The target was ribosomal-protein-alanine acetyltransferase from Fastidiosibacteraceae.

Target sequence: MQYQILPLGENHLPQMMDIEREVFEYPWSASQMKDSILSAHTETWGLFDLNHQLIAFAVISVIFDEAEILNFSVAKSYQHQGFGQKLLAYLMNHLSYKQIEKLFLEVRITNIPAISIYRKYGFEEISIRKNYYRVGDKHEDALVLQATLQIQHSTHYF

Starting minibinder: SVEELYEKVRKFIERIDDEELIEILEKIKKSTDPDEKERLLRKLIYGLKDSQPPEGVDPRQFRLEKHQLKHKLVDEVEEVRQ

The predicted pose of the binder on its target:
Amino acid sequence: MQYQILPLGENHLPQMMDIEREVFEYPWSASQMKDSILSAHTETWGLFDLNHQLIAFAVISVIFDEAEILNFSVAKSYQHQGFGQKLLAYLMNHLSYKQIEKLFLEVRITNIPAISIYRKYGFEEISIRKNYYRVGDKHEDALVLQATLQIQHSTHYF
Amino acid sequence: SVEELYEKVRKFIERIDDEELIEILEKIKKSTDPDEKERLLRKLIYGLKDSQPPEGVDPRQFRLEKHQLKHKLVDEVEEVRQ
């Protein structure tokens, strides 16, 4: 299936919120998502099919020379089909051209499929946050993963 | 105002019960040296990165809240450097 990866604008907010509410138990609000699109300290990227339907999106914090994945979502009907990996690979390559050396994320320690994918893309565990997910009766550890990006320079006219 | 930002940051740090970050914030508020203030602000920003959500707060919501405070502190770093 062919796809495009594009920066998200305010006109994409409804599709982002549809995915957000579908995927997460405690979704961001529309206002929070809108602020992420408009903020100078975030980058927001979407993966679209050729009919302009949003399949997956990411919100990335960029502060100084480091980046952090704040939100990473794949629409339910498109999960487990490699679209998350495609978006992740694009973002890591994109960030490497922006002089970003480190990319961080947090993942539930029980999310073995996601951890496996992140390790495939060069992420390494740098810490464990004990009982990080503490909502209701459920407590779960998080892994903090870091990828060291190979900084690349734009190839212009040579 | 910068005073409003520091009060928001203080309340956030108190929710996560981090004495080291409180000490850094107090030093920032008392500093009259721009180079020292910048260094301490950067230390505070990186320290907030490692904080853990209070019980009952969803980590995804907490992460966004941290980011919003951190980016305002980044703006303050740029103000101090001028």
């Amino acid at each position: 299936m062919q796809y495009q990866i594009l920066p998200l604008g305010e006109n994409h907010l409804p599709q982002m919120m549809d995915i957000e509410r579908e995927v997460f138990e405690y979704p961001w609000s529309a206002s929070q998502m809108k602020d992420s699109i408009l903020s100078a300290h975030t980058e927001t990227w979407g993966l679209f099919d050729l009919n302009h339907q949003l399949i997956a999106f990411a919100v990335i914090s960029v502060i100084f020379d480091e980046a952090e994945i704040l939100n990473f979502s794949v629409a339910k009907s498109y999960q487990h089909q490699g679209f998350g990996q495609k978006l992740l690979a694009y973002l890591m390559n994109h960030l490497s051209y922006k002089q970003i050396e480190k990319l961080f994320l947090e993942v539930r320690i029980t999310n073995i499929p996601a951890i496996s994918i992140y390790r495939k893309y060069g992420f390494e565990e740098i810490s464990i946050r004990k009982n990080y997910y503490r909502v209701g009766d459920k407590h779960e550890d998080a892994l903090v993963l870091q990828a060291t990006l190979q900084i690349q320079h734009s190839t212009h006219y040579f | 105002s910068v005073e409003e930002l520091y009060e928001k940051v203080r309340k956030f740090i108190e929710r996560i019960d981090d004495e080291e970050l409180i000490e850094i914030l107090e030093k920032i508020k008392k500093s009259t040296d721009p180079d020292e203030k910048e260094r301490l602000l950067r230390k505070l920003i990186y320290g907030l990165k490692d904080s853990q959500p209070p019980e009952g707060v969803d980590p995804r919501q907490f992460r966004l809240e941290k980011h919003q405070l951190k980016h305002k502190l980044v703006d303050e770093v740029e103000e101090v450097r001028q």

All structures were modelled, and each gain, loss or tie in binding was computed rather than measured.

Round 1 made the swaps I16T/R63K in the binder. Ile16 had no steady target contact, while Arg63, on helix 4, lay against the target's Glu68 and Leu70 and formed a salt bridge with Glu106. Predicted binding improved, and the variant became the incumbent. Lys63 paired with both glutamates and hydrogen-bonded to the target's Ile69 backbone, while Thr16 stayed off the interface. A smaller side chain may have suited position 63, though the swaps were not separated.

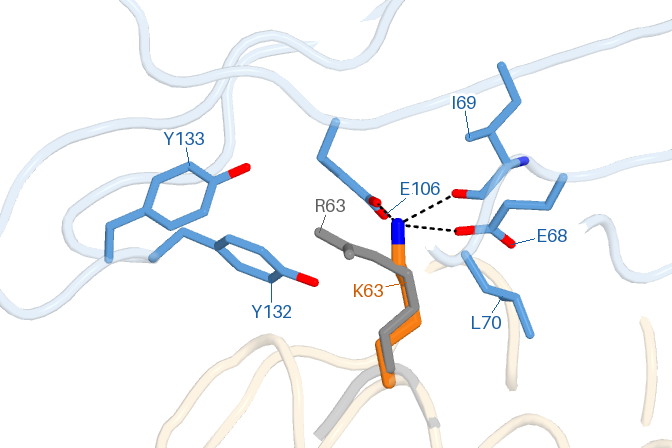
R63K near target Glu68, Leu70 and Glu106, with the old side chain gray, the new one orange and target residues blue. Dashes in these pictures mark polar contacts in a single prediction; some don't hold up in repeat predictions, and the text doesn't count them.

Round 2 tried R60G/D75Q. Arg60 had a salt bridge to the target's Glu20, rested on Phe24 and hydrogen-bonded to the Tyr26 backbone; Asp75 hydrogen-bonded to target His41. The pair ranked worse. Gly60 kept only a backbone hydrogen bond to target Trp28, and Gln75 lost hold of His41, so either loss could have been responsible.

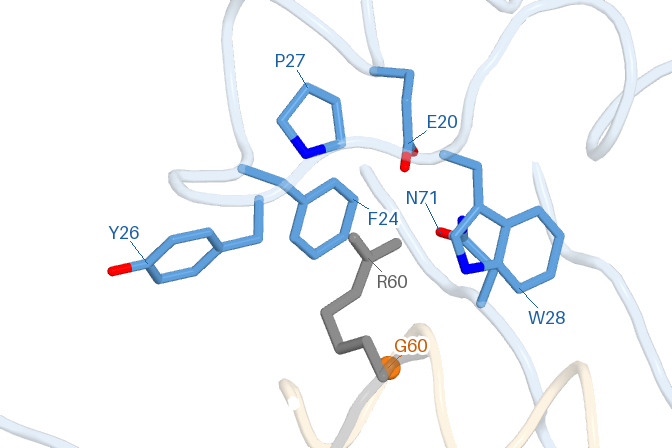
R60G with target Glu20, Phe24, Tyr26 and Trp28.

Round 3 tested K63I alone, replacing the lysine that bridged the target's Glu68 and Glu106. This design was predicted to bind better and took over as incumbent. The isoleucine simply packed against target Leu70. The salt bridges were evidently dispensable, perhaps because a nonpolar side chain is cheaper to bury than a charged one, which must shed water.

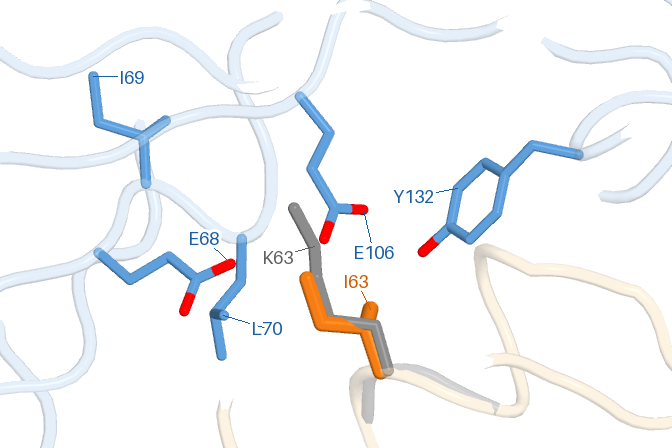
K63I with target Glu68, Leu70 and Glu106.

In round 4, P53L/R60W changed a loop proline lying on the target's Tyr132 and the arginine paired with its Glu20. The result was far inferior by the score. The binder could not be placed reliably, so no new contacts could be read. A bulky, uncharged tryptophan may have fitted the arginine's site poorly, but the loop swap could also have contributed.

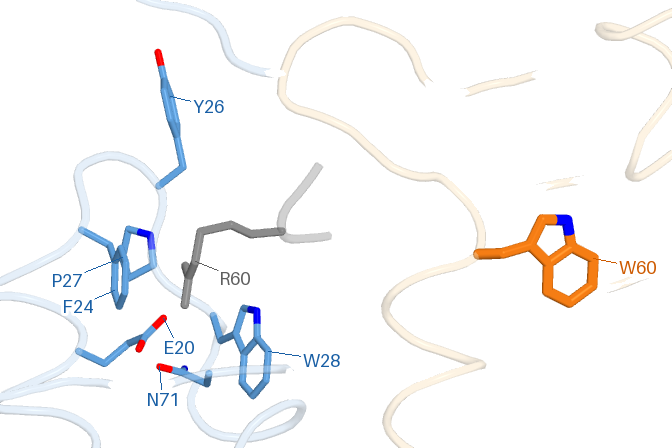
R60W, overlaid on the earlier design's pose, with target Glu20, Phe24 and Trp28.

Round 5 introduced R42K/D58V where Arg42 touched the target's Phe64 and Asp58 its Tyr26. Predicted binding was essentially unchanged, and the incumbent stayed. Both new residues kept those contacts, and Val58 also reached target Val135. Neither site seemed to need its particular charged group.

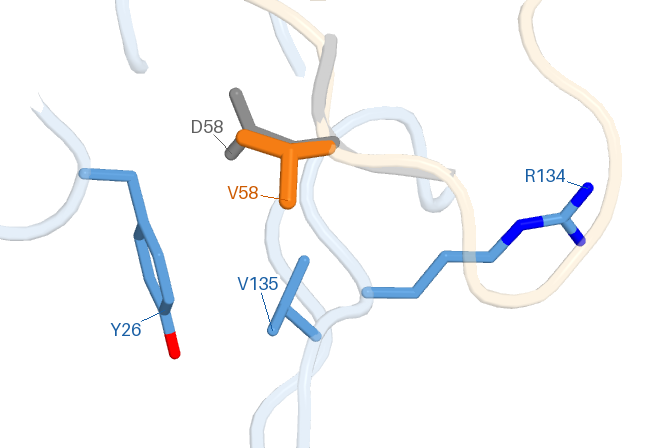
D58V with target Tyr26, Arg134 and Val135.

Round 6 combined R60F/H71Q. Arg60 held the target's Glu20, Phe24 and Tyr26, while His71 sat against target His41 and Ile63 and hydrogen-bonded to Ser61. The variant ranked far worse. Phe60 still met Phe24 but lacked the salt bridge and the bond to Tyr26, and Gln71 traded Ser61 for target Ser39. Aromatic packing apparently could not replace the arginine's polar bonds, although the histidine's loss may have mattered too.

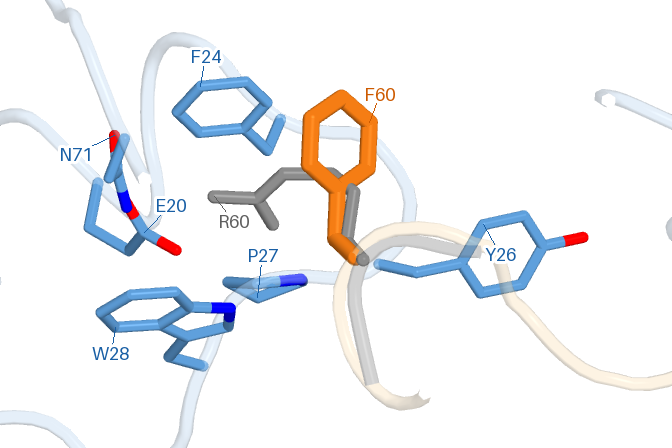
R60F with target Glu20, Phe24, Tyr26 and Trp28.

Round 7, Y46D/P53Y, altered the tyrosine resting on the target's Phe64 and the proline on its Tyr132. The design ranked about level with the incumbent and was not kept. Asp46 left Phe64 and sat near the like-charged target Glu66, while Tyr53 covered Tyr132 and target Arg129. A gain in the loop may have offset a loss at position 46, or both effects may have been small.

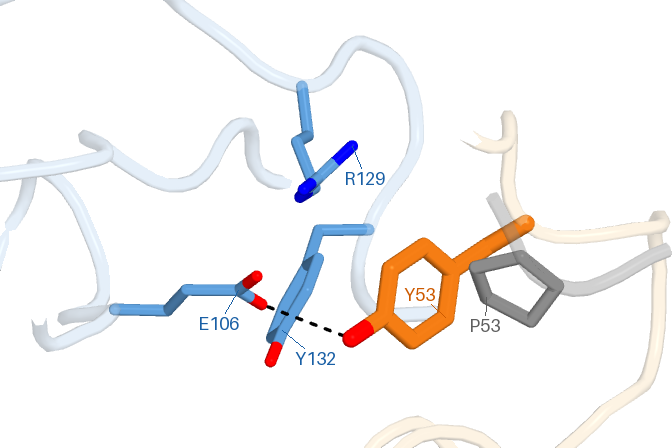
P53Y with target Glu106, Arg129 and Tyr132.

Round 8 applied Y46I/I63A to the binder residues touching the target's Phe64 and Leu70, respectively. Predicted binding was greatly reduced. Neither replacement made steady contact with the target. Since Tyr46 had been replaced in round 7 without a net cost, the likelier cause was an alanine too short to reach Leu70.

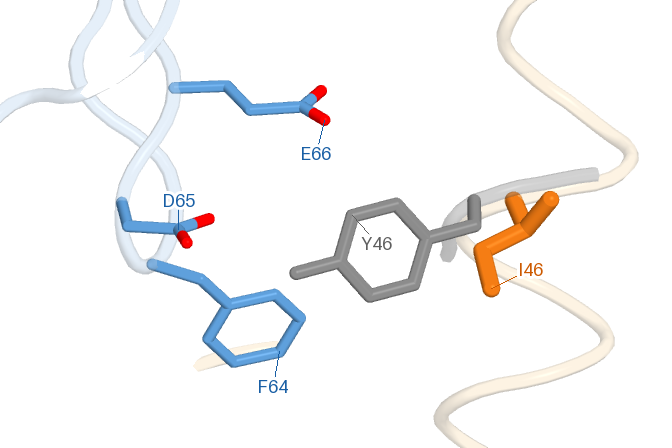
Y46I with target Phe64, Asp65 and Glu66.

The swaps in round 9 were P53I/V77A; Pro53 lay on the target's Tyr132, and Val77 only grazed its Phe64. This variant was predicted to bind worse. Ile53 retained Tyr132 and Ala77 made no lasting contact. Elsewhere, the binder's Ile63 moved from target Leu70 to Tyr132, and Arg60 lost its backbone bond to target Trp28, so a change in the seating of helix 4 may have been to blame.

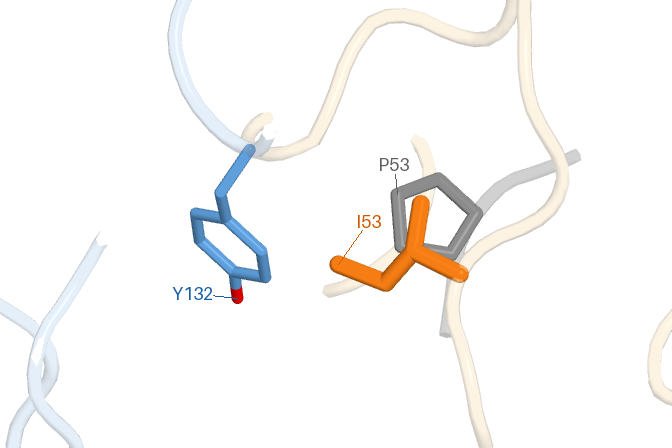
P53I with target Tyr132.

Round 10 tested R60E/K66R. Arg60 was paired with the target's Glu20, and Lys66 sat near the like-charged target Arg129. The design was far inferior by the score. Glu60 merely brushed the target, while Arg66 gained a salt bridge to target Glu106 but remained close to Arg129. Putting an acid where a base had met Glu20 probably did most of the damage.

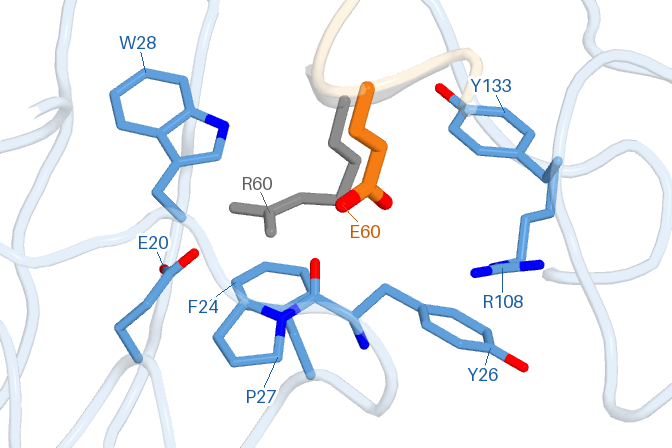
R60E with target Glu20, Phe24, Tyr26 and Trp28.

In round 11, E55M/D58L replaced two loop acids, one skimming the target's His139 and the other lying on its Tyr26. Predicted binding held steady, and the swaps were dropped. Met55 made no stable contact and Leu58 stayed on Tyr26, suggesting that extra hydrophobicity here offered little.

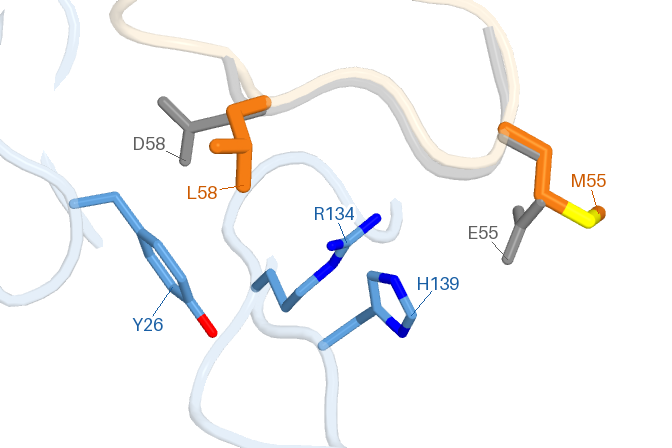
D58L and E55M with target Tyr26, Arg134 and His139.

Round 12 made D33E, at a loop position without steady target contact. The ranking was much the same, leaving the incumbent in place. Glu33 kept the charge and likewise stayed clear of the interface.

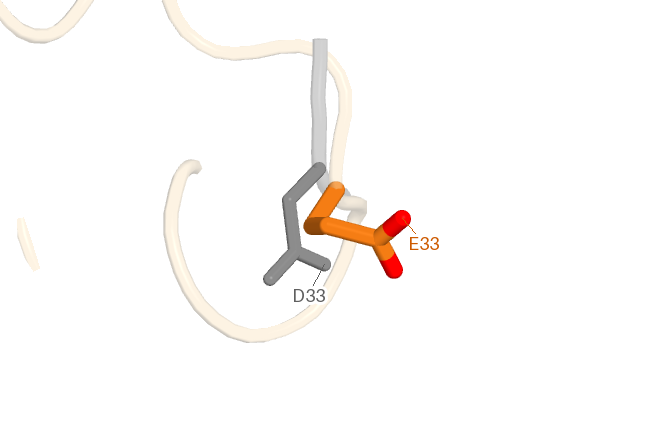
D33E, with no target residue near enough to draw.

Round 13 paired T16I/P59V. Thr16 was off the interface, and Pro59 lay against the target's Tyr132 and Tyr133. The variant tied with the incumbent and was set aside. Val59 touched both tyrosines, as might be expected of another small nonpolar residue. Restoring Ile16 added no contact, and the tie hinted that position 63 had driven round 1.

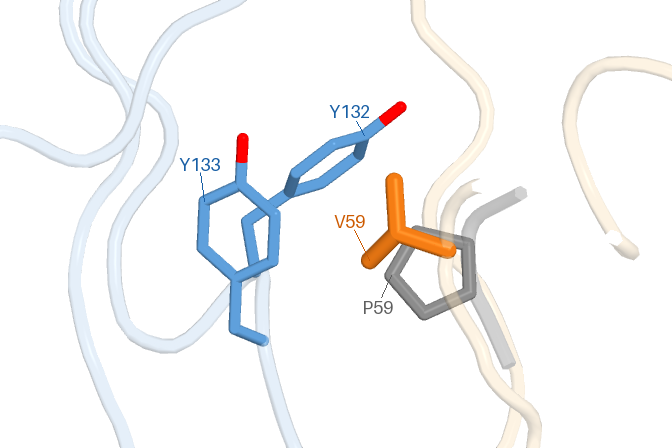
P59V with target Tyr132 and Tyr133.

Round 14 tried E55L, at the glutamate that only skimmed the target's His139. Predicted binding was unchanged and the incumbent remained. Like methionine before it, leucine found no steady partner.

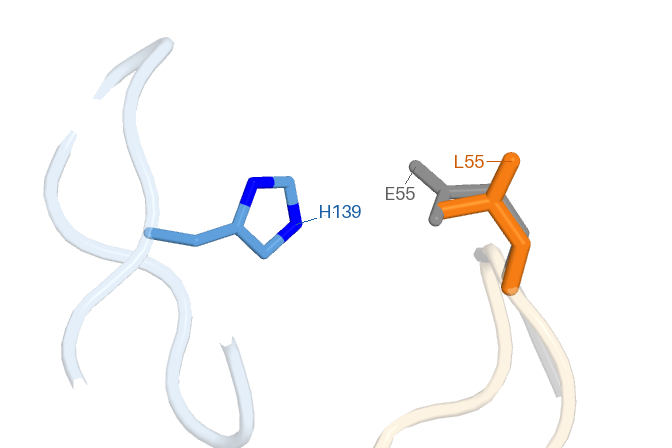
E55L with target His139.

Round 15 brought L64K/H71N. Leu64 packed against the target's Trp28 and Gln32, and His71 engaged target His41, Ile63 and Ser61. The pair ranked worse. Lys64 kept its packing and added a salt bridge to target Asp35 and a hydrogen bond to Ser36. Asn71, like glutamine earlier, switched from Ser61 to Ser39. Losing the histidine ring or placing a charge beside Trp28 may have outweighed the new bonds.

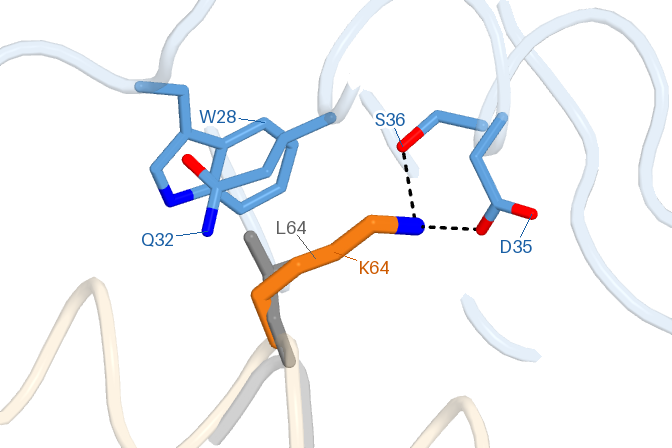
L64K with target Trp28, Gln32, Asp35 and Ser36.

Round 16, P53M/K70G, changed the proline on the target's Tyr132 and the lysine lying across its Ile63. The variant was predicted to bind far worse, and no trustworthy binding mode emerged. Glycine removes side-chain packing and tends to destabilize helices, which could explain the result, though Met53 was not tested separately.

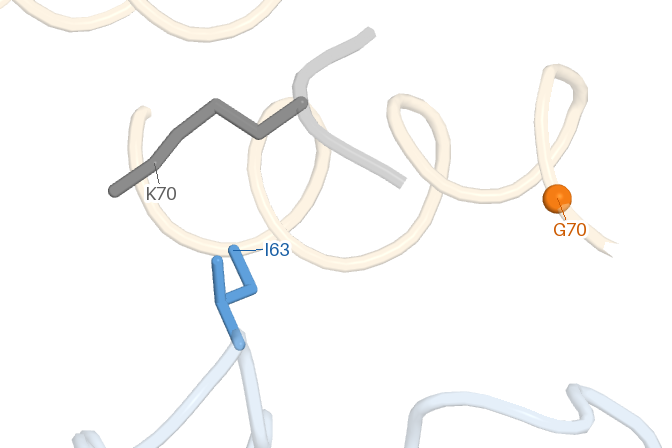
K70G, overlaid on the earlier design's pose, with target Ile63.

Round 17 made P53T/K66P, replacing the proline on the target's Tyr132 and the lysine near its Arg129. Predicted binding fell sharply. The binder shifted on the target, and neither new residue held a contact. A proline within helix 4 cannot donate a backbone hydrogen bond and plausibly distorted the helix, with Thr53 perhaps adding to the loss.

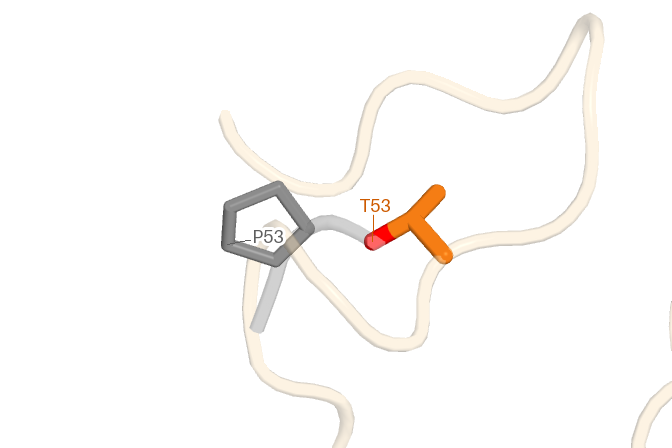
P53T, with the old binder overlaid on the new pose and no target residue near enough to draw.

Round 18 tested Q61H/K70M. Gln61 hydrogen-bonded to the target's Gln32, and Lys70 lay across target Ile63. The design was superior by the score and became the incumbent. His61 packed against target Tyr26 and Trp28 and hydrogen-bonded to the Pro27 backbone, while Met70 covered Ile63 without carrying a charge. Either better-matched surface could explain the gain, which came despite the binder's Lys49 losing its bonds to target Glu66 and Arg129.

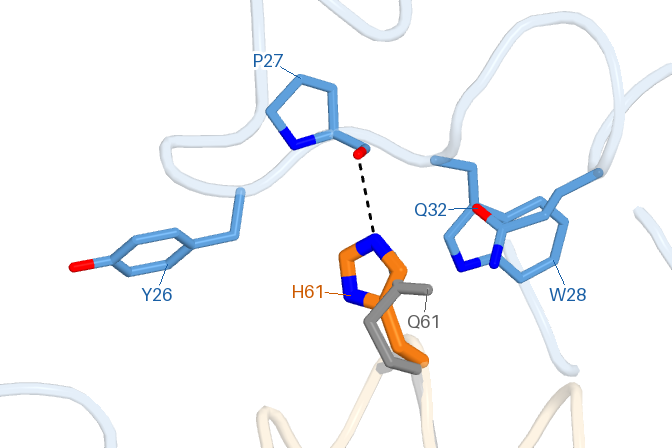
Q61H with target Tyr26, Pro27, Trp28 and Gln32.

The best design carried I16T/Q61H/R63I/K70M and ranked far better than the start, with a confidently predicted interface.

Final sequence: SVEELYEKVRKFIERTDDEELIEILEKIKKSTDPDEKERLLRKLIYGLKDSQPPEGVDPRHFILEKHQLMHKLVDEVEEVRQ

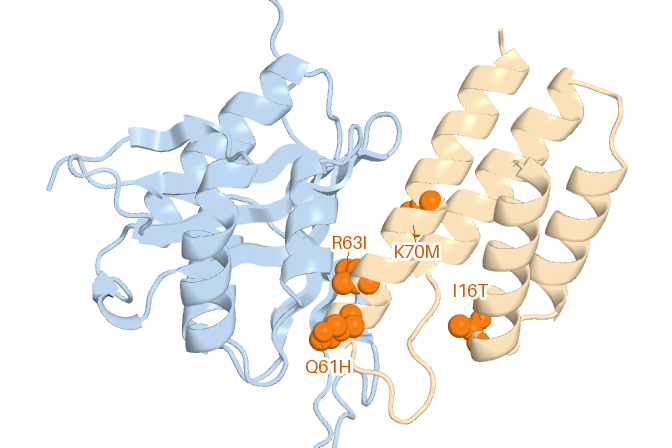
The final complex, with the target pale blue, the binder pale orange and side chains differing from the start as orange spheres.

The predictions favored an interface carried mainly by the binder's helix 4. They favored arginine at 60, meeting the target's Glu20, Phe24 and Tyr26 backbone; every variant lacking it ranked lower, though each had a second swap. At 63 they favored a nonpolar side chain large enough to reach target Leu70, the only gain traced to a single swap. Histidine at 61 against the target's Tyr26 and Trp28 and methionine at 70 against its Ile63 were favored as a pair. Leu64 on target Trp28 and His71 at target His41 and Ser61 appeared worth keeping.

In the best model, binder His67 also bonded to target Ser61 and Glu68, Pro53 and Pro59 lay on target Tyr132, and helices 3 and 4 both contacted target Phe64. Binder positions 33, 42, 55, 58 and 59 tolerated the swaps tried. The predictions argued against glycine or proline in the middle of helix 4, an acid or aromatic at 60, alanine at 63, and treating extra salt bridges as gains in themselves.